User: The target is a bacterial copper insertion factor for cytochrome oxidase, from the SCO1/SenC/PrrC family.

Its sequence is: MSSTQVPSRARRLLLLAALALPLAGCGHKSDQTWQLNNITGVMPDLQFNLTNDLGQKVTAENYKGKIVLLYFGYTHCPDVCPTTMQLMANVVQQLGPEAKDVRILFVSVDPKRDSNTILKAYTQAFSPNAIGLTGTMKEIDAITRRYRVAFSYGKPDAQGNYVVDHSAGVYIFGPNGRIRLLASDTNPPTAWVHDLKQLIADEA

The starting design, an 82-residue minibinder, is: QKKFTEKEKKEVEEYLEEKLEYLERLMKTRDKEKTREQIKYFARILEIFIKAARKGGQEEFEEKLKELLEMVKDLLKEIDNQ

Predicted structure:
Amino acid sequence: MSSTQVPSRARRLLLLAALALPLAGCGHKSDQTWQLNNITGVMPDLQFNLTNDLGQKVTAENYKGKIVLLYFGYTHCPDVCPTTMQLMANVVQQLGPEAKDVRILFVSVDPKRDSNTILKAYTQAFSPNAIGLTGTMKEIDAITRRYRVAFSYGKPDAQGNYVVDHSAGVYIFGPNGRIRLLASDTNPPTAWVHDLKQLIADEA
Amino acid sequence: QKKFTEKEKKEVEEYLEEKLEYLERLMKTRDKEKTREQIKYFARILEIFIKAARKGGQEEFEEKLKELLEMVKDLLKEIDNQ
Repeated sequence: MSSTQVPSRARRLLLLAALALPLAGCGHKSDQTWQLNNITGVMPDLQFNLTNDLGQKVTAENYKGKIVLLYFGYTHCPDVCPTTMQLMANVVQQLGPEAKDVRILFVSVDPKRDSNTILKAYTQAFSPNAIGLTGTMKEIDAITRRYRVAFSYGKPDAQGNYVVDHSAGVYIFGPNGRIRLLASDTNPPTAWVHDLKQLIADEA
Repeated sequence: QKKFTEKEKKEVEEYLEEKLEYLERLMKTRDKEKTREQIKYFARILEIFIKAARKGGQEEFEEKLKELLEMVKDLLKEIDNQ
């Protein structure tokens, strides 16, 4: 590749190619700053052994190729869980055609009450991209410990209803299962959409 | 999609009862927007259960769920009219 090829006659092709290639610099994939909390390398990559809301055993391998929004909650949660699920549903809808690349995984921390039947209806009420995950207490303890999610059960009321205290963050994994971002319902939807689009562009 | 088992019907009924109790408490608050959103969300869950009961040929259970859905729709009209 010689500059003697032109264009000045022939140097114009090389100069035009050089101008076309790099004037904005080098930052096609990696120059974006994240608006959500970048936790790459701070938490472990996606790994679990659970049961989906159709009663099928699943692992992280079942979701390879998808960006995963991992959220821990329970269907009897009165406010914060449905608020967060609705936010994620709206964000995924705003992605348009790119929504096909995203899955919302709702992991129950209350398997006693959150049967497959309840989880399926609950998640589908928010988004076709949402899937409920449950398991034995041992399996749920494993994933919650892996992602440092604390939870505890409150005292039942007279009807036997109880609250589960739990963390409200959403862990976001790239399509290769690597941890990338942490978000919550305190982040504006625009930040979610911006960063999910960037993650899709960077890892597609 | 198979029929709801008796255990599953009981789980659904208990879940719906707890959600209805929550809606009744929420109806007493001043937060009409939150109440409206929760009523709409509850209606969507009921529609999913109704569809499942219909696919399973469970007519008695389906009708029970439809009656609850009509009550929930009346609550939504009440909030929208205030």

Where does it sit?

Reply: Two binder helices cover target loops around His76, Pro78 and Ser115, and a target helix carrying Thr117 through Phe126. All structures and outcomes here are computed predictions, not laboratory measurements. Each trial compares one binder mutation with the incumbent, the best design so far.

User: Characterise the effect of p.Tyr22Leu on binding.

Reply: Unfavourable: predicted binding suffers. Both side chains rest against target Pro78 from the binder's first helix, but a flat aromatic ring may suit proline better. Binder Glu18 also loses its salt bridge to target Arg113.

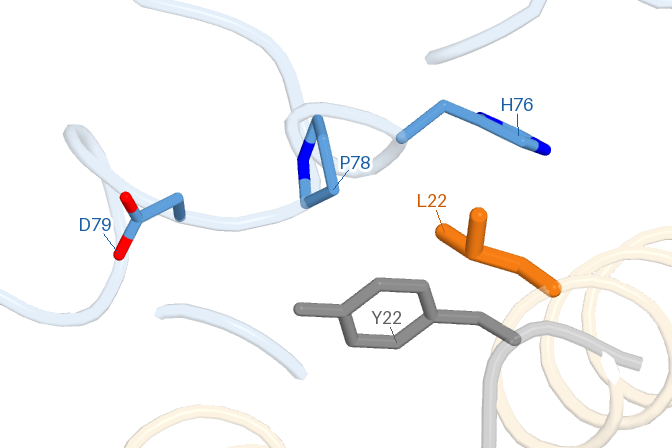
The p.Tyr22Leu site, with the old side chain gray, the new one orange, and target His76, Pro78 and Asp79 blue. Here and below, any dashes link polar atoms that lie close in one sampled model; the description keeps to bonds found in a majority of the models.

User: What's p.Ala43Gly likely to do to binding?

Reply: Likely nothing, so alanine stays. Neither residue at this second-helix position keeps contact with the target. Binder Lys19 gains a hydrogen bond to the backbone of target Cys77, without evident benefit.

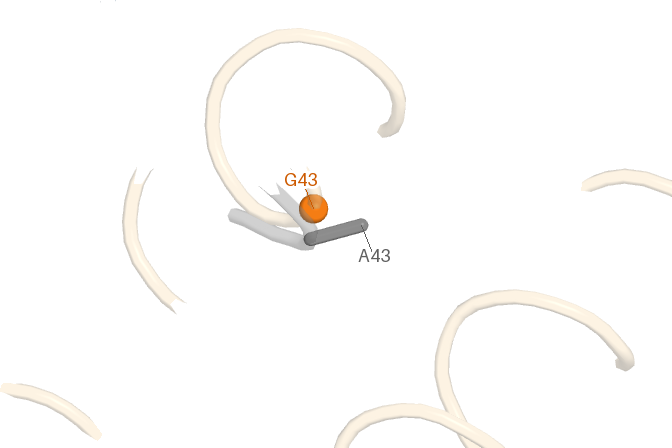
The p.Ala43Gly site, with no target residue near enough to draw.

User: With p.Arg44Thr, does the binder hold on any differently?

Reply: Yes, it is predicted to lose some hold. From the second helix, arginine hydrogen-bonds to target Gln86 and the backbone of target Ala125. Threonine still lies against Ala125 but makes neither bond, probably for lack of reach.

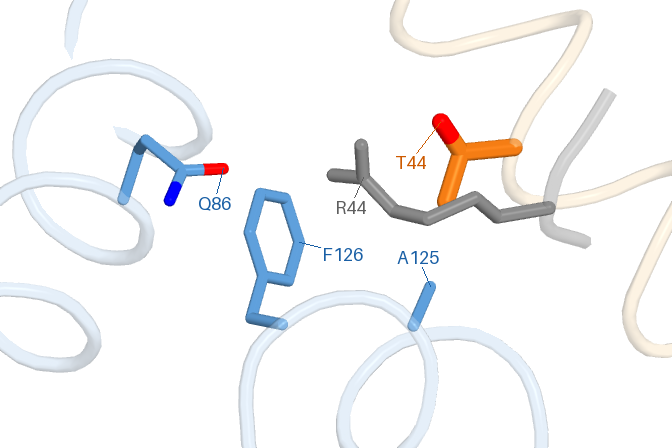
The p.Arg44Thr site with target Gln86, Ala125 and Phe126.

User: How would you characterise p.Glu11Met?

Reply: Strongly unfavourable: modelled binding suffers badly. This first-helix glutamate hydrogen-bonds to target Ser115, whereas methionine only grazes target Lys112, Arg113 and Ile118. Binder Glu18 loses its salt bridge too. A long, greasy side chain may fit this polar edge poorly, though the contacts alone don't explain so large a drop.

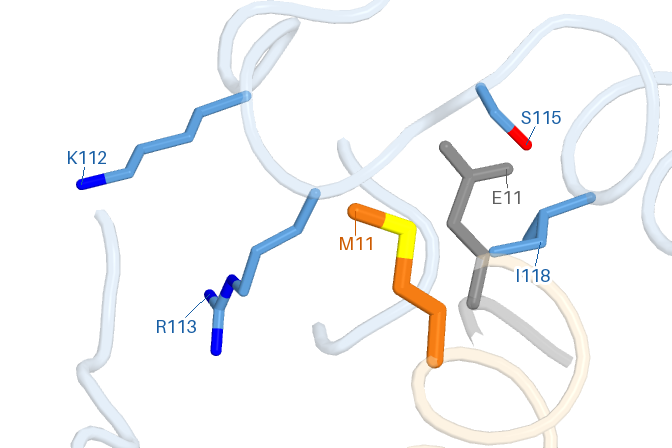
The p.Glu11Met site with target Lys112, Arg113, Ser115 and Ile118.

User: What is p.Gln38Tyr likely to do?

Reply: It is expected to diminish binding. Glutamine, on the second helix, brushes target Pro78 and Pro82, while tyrosine brushes only Pro78. The ring seems to add bulk without finding a surface to settle on.

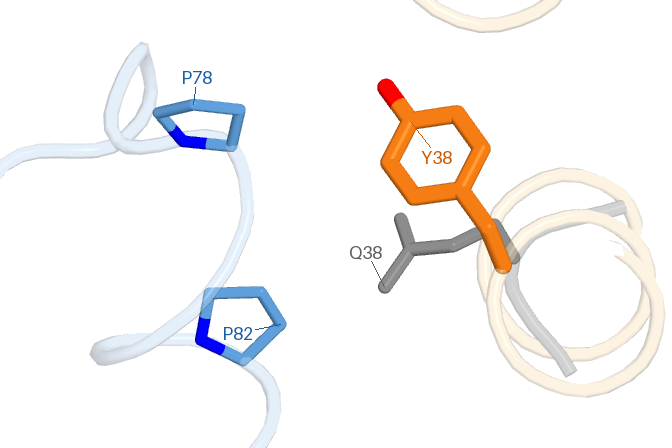
The p.Gln38Tyr site with target Pro78 and Pro82.

User: If we swap in p.Glu37Ile, does the hold change?

Reply: Yes, it holds on better in the prediction, and this becomes the incumbent. The second-helix glutamate has no lasting target contact, whereas isoleucine lightly touches target Pro82 and Thr83. Binder Tyr15 also gains a hydrogen bond to the backbone of target Thr75. A hydrophobic side chain plausibly suits the proline's surroundings better than a charge does.

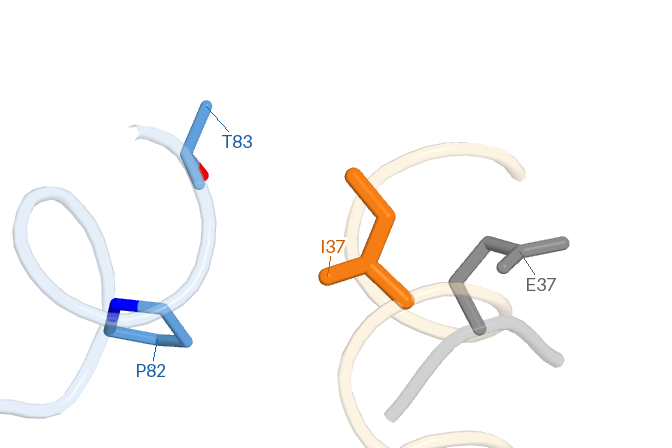
The p.Glu37Ile site with target Pro82 and Thr83.

User: Characterise p.Lys19Arg on that new incumbent.

Reply: Unfavourable: computed binding weakens. Here the first-helix lysine only skims target Thr75 and Cys77, while arginine hydrogen-bonds to the backbone of target Cys77 and Pro78. The added bonds leave the decline unexplained.

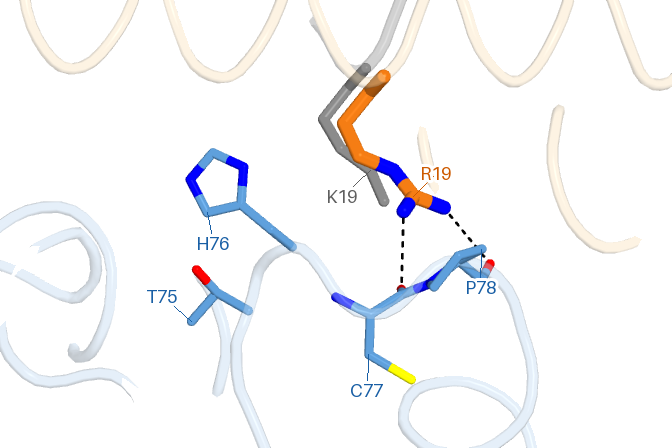
The p.Lys19Arg site with target Thr75, His76, Cys77 and Pro78.

User: What should we expect from p.Arg44Asp?

Reply: A large fall in predicted binding. Aspartate loses the hydrogen bonds to target Gln86 and Ala125 and scarcely reaches the latter. Binder Tyr15 also loses its backbone bond. A short acid cannot donate to a backbone carbonyl as arginine can, which probably contributes.

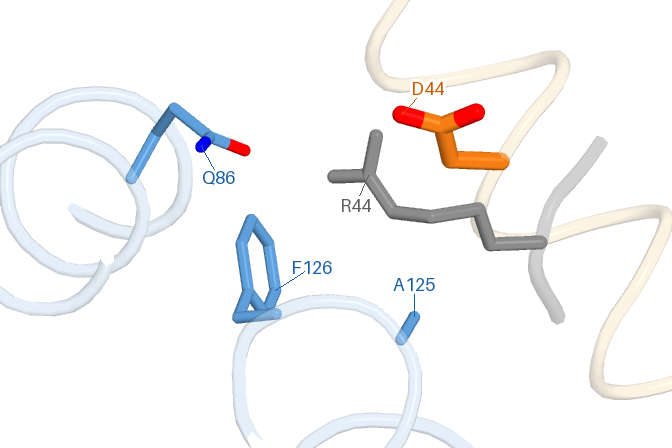
The p.Arg44Asp site with target Gln86, Ala125 and Phe126.

User: Does p.Phe49Tyr hold the target any differently?

Reply: Not really; the predicted hold is much as before, so phenylalanine stays. Both rings reach target Ala121 from the second helix, and tyrosine adds a hydrogen bond to the backbone of target Thr117. Losses may offset that: binder Tyr15 gives up its bond, and binder Glu18 its contact with target Asn161.

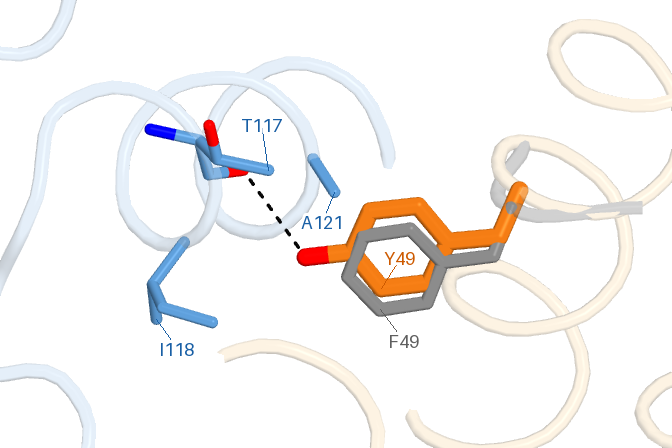
The p.Phe49Tyr site with target Thr117, Ile118 and Ala121.

User: Describe the effect of p.Glu8Lys.

Reply: Unfavourable: predicted binding suffers. In the incumbent, this first-helix glutamate only grazes target Thr117, as does lysine. The charge reversal may be responsible, but the contacts show no cause.

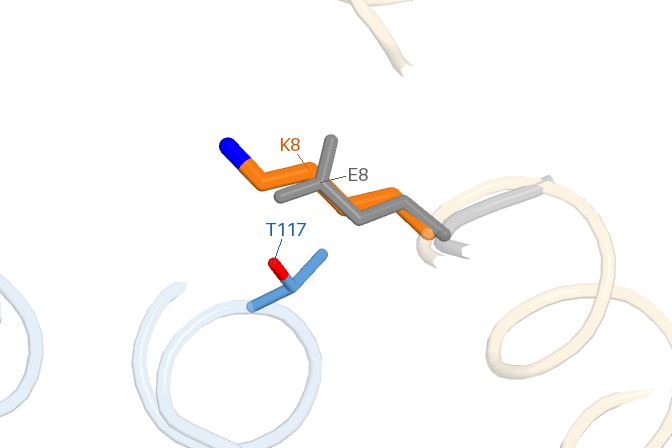
The p.Glu8Lys site with target Thr117.

User: What's p.Glu11His likely to do?

Reply: Likely nothing to modelled binding, so the incumbent stands. Histidine keeps the hydrogen bond to target Ser115 and nestles against it and target Ile118. That may balance the loss of binder Tyr15's bond and of binder Glu18's contacts with target Arg113 and Asn161.

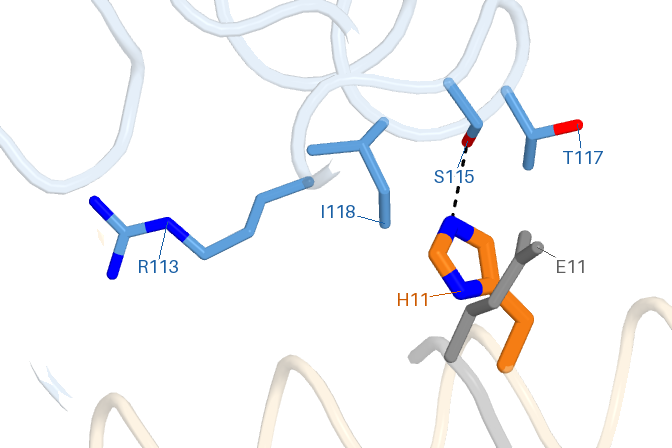
The p.Glu11His site with target Arg113, Ser115, Thr117 and Ile118.

User: Does swapping in p.Arg44Lys alter the hold?

Reply: Yes, the predicted hold loosens. Lysine preserves the positive charge and the packing against target Ala125, but the hydrogen bonds to that residue and target Gln86 disappear, as does binder Tyr15's. Charge alone apparently cannot replace arginine's forked set of donors.

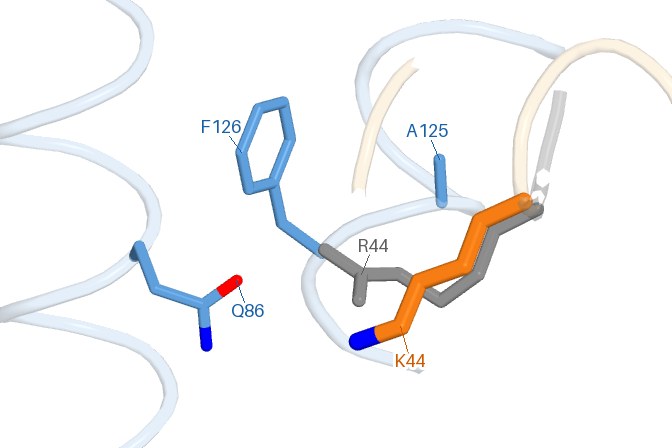
The p.Arg44Lys site with target Gln86, Ala125 and Phe126.

User: Characterise the effect of p.Arg44Glu.

Reply: Strongly unfavourable: computed binding drops steeply. Glutamate makes neither of arginine's bonds and hardly meets target Ala125, while binder Tyr41 loses its packing against target Tyr122. Lengthening the acid seems no remedy for missing donors.

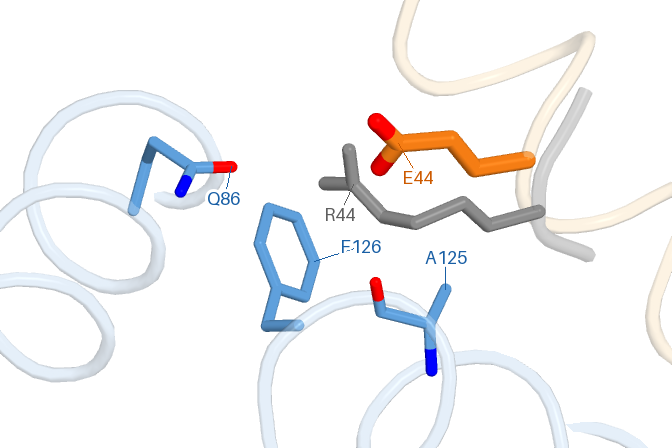
The p.Arg44Glu site with target Gln86, Ala125 and Phe126.

User: What is the likely effect of p.Arg44Leu?

Reply: Greatly diminished binding, by prediction. Leucine lies against target Ala125 without arginine's hydrogen bonds, suggesting that hydrophobic contact is insufficient here. Binder Tyr41 gains contact with target Gln86, but binder Tyr15 loses its bond and binder Glu18 parts from target Arg113 and Asn161.

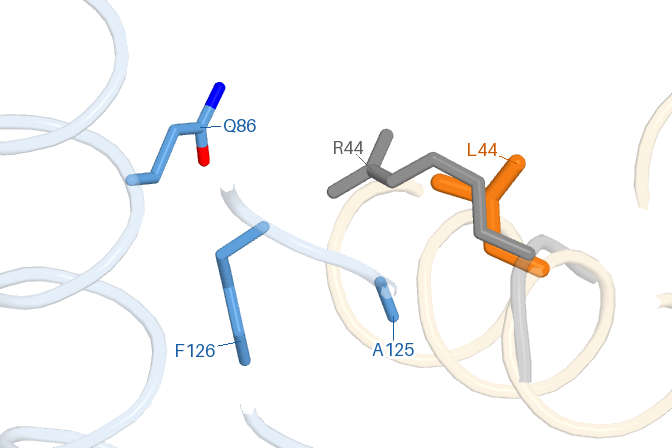
The p.Arg44Leu site with target Gln86, Ala125 and Phe126.

User: With p.Glu11Gly, is the hold any different?

Reply: Not really; it is predicted to be about the same, and glutamate stays. Glycine gives up the bond to target Ser115 and just brushes target Ile118. That bond therefore looks dispensable, so methionine's penalty probably comes from something methionine introduces.

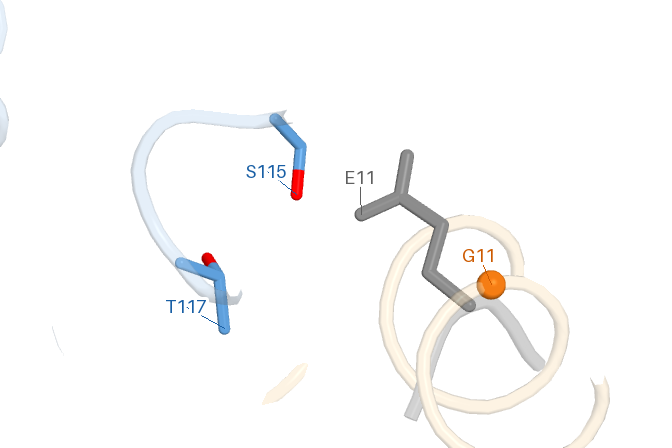
The p.Glu11Gly site with target Ser115 and Thr117.

User: How would you characterise p.Ile45Met?

Reply: Favourable: predicted binding improves, making this the incumbent. On the second helix, isoleucine contacts target Tyr122 and Ala125, whereas methionine contacts target Ala121 and Tyr122. Binder Ile37 now settles against target Pro82. The flexible, unbranched chain may seat the helix better, outweighing binder Glu18's lost salt bridge and its lost packing against target His76 and Asn161.

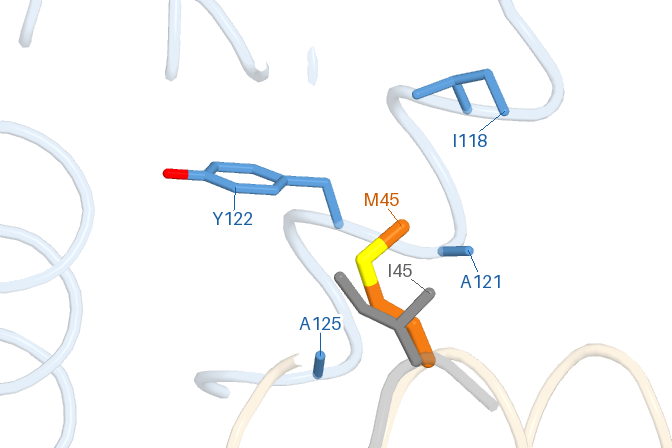
The p.Ile45Met site with target Ile118, Ala121, Tyr122 and Ala125.

User: Which design is best overall?

Reply: The one carrying p.Glu37Ile/p.Ile45Met. Its predicted binding is far better than the starting design's, and its interface is modelled with confidence.

Its sequence is: QKKFTEKEKKEVEEYLEEKLEYLERLMKTRDKEKTRIQIKYFARMLEIFIKAARKGGQEEFEEKLKELLEMVKDLLKEIDNQ

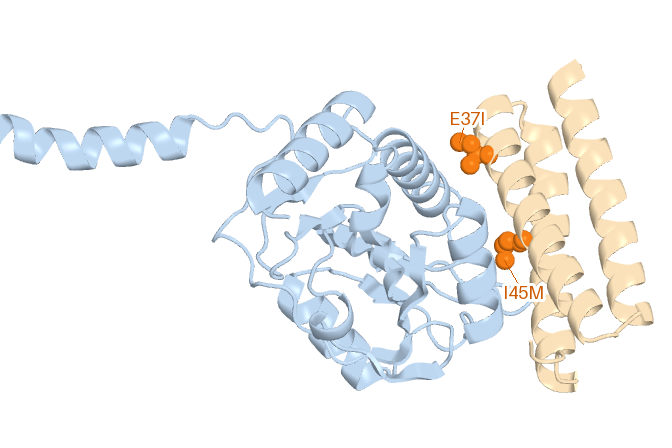
The final complex, with the target pale blue, the binder pale orange and the p.Glu37Ile/p.Ile45Met side chains as orange spheres.

User: What does this target want from a binder?

Reply: The predictions favour hydrophobic side chains on the binder's second helix: isoleucine at 37 beside target Pro82, and methionine at 45 against target Ala121 and Tyr122. Binder Tyr41, Ile48 and Phe49 complete that face. They also favour arginine at binder position 44, bridging target Gln86 and the Ala125 backbone. Every replacement tried there fares worse, especially the acids and leucine.

Along the target's loops, binder Tyr15 lies against Thr75 and His76, and binder Lys34 pairs with Asp79, though no trial tests either. Binder position 22 does better with tyrosine than leucine against target Pro78.

Binder position 11 tolerates histidine or glycine, 43 glycine and 49 tyrosine, all without gain. The predictions argue against methionine at 11, lysine at 8, tyrosine at 38 and arginine at 19, where even added hydrogen bonds come with weaker modelled binding.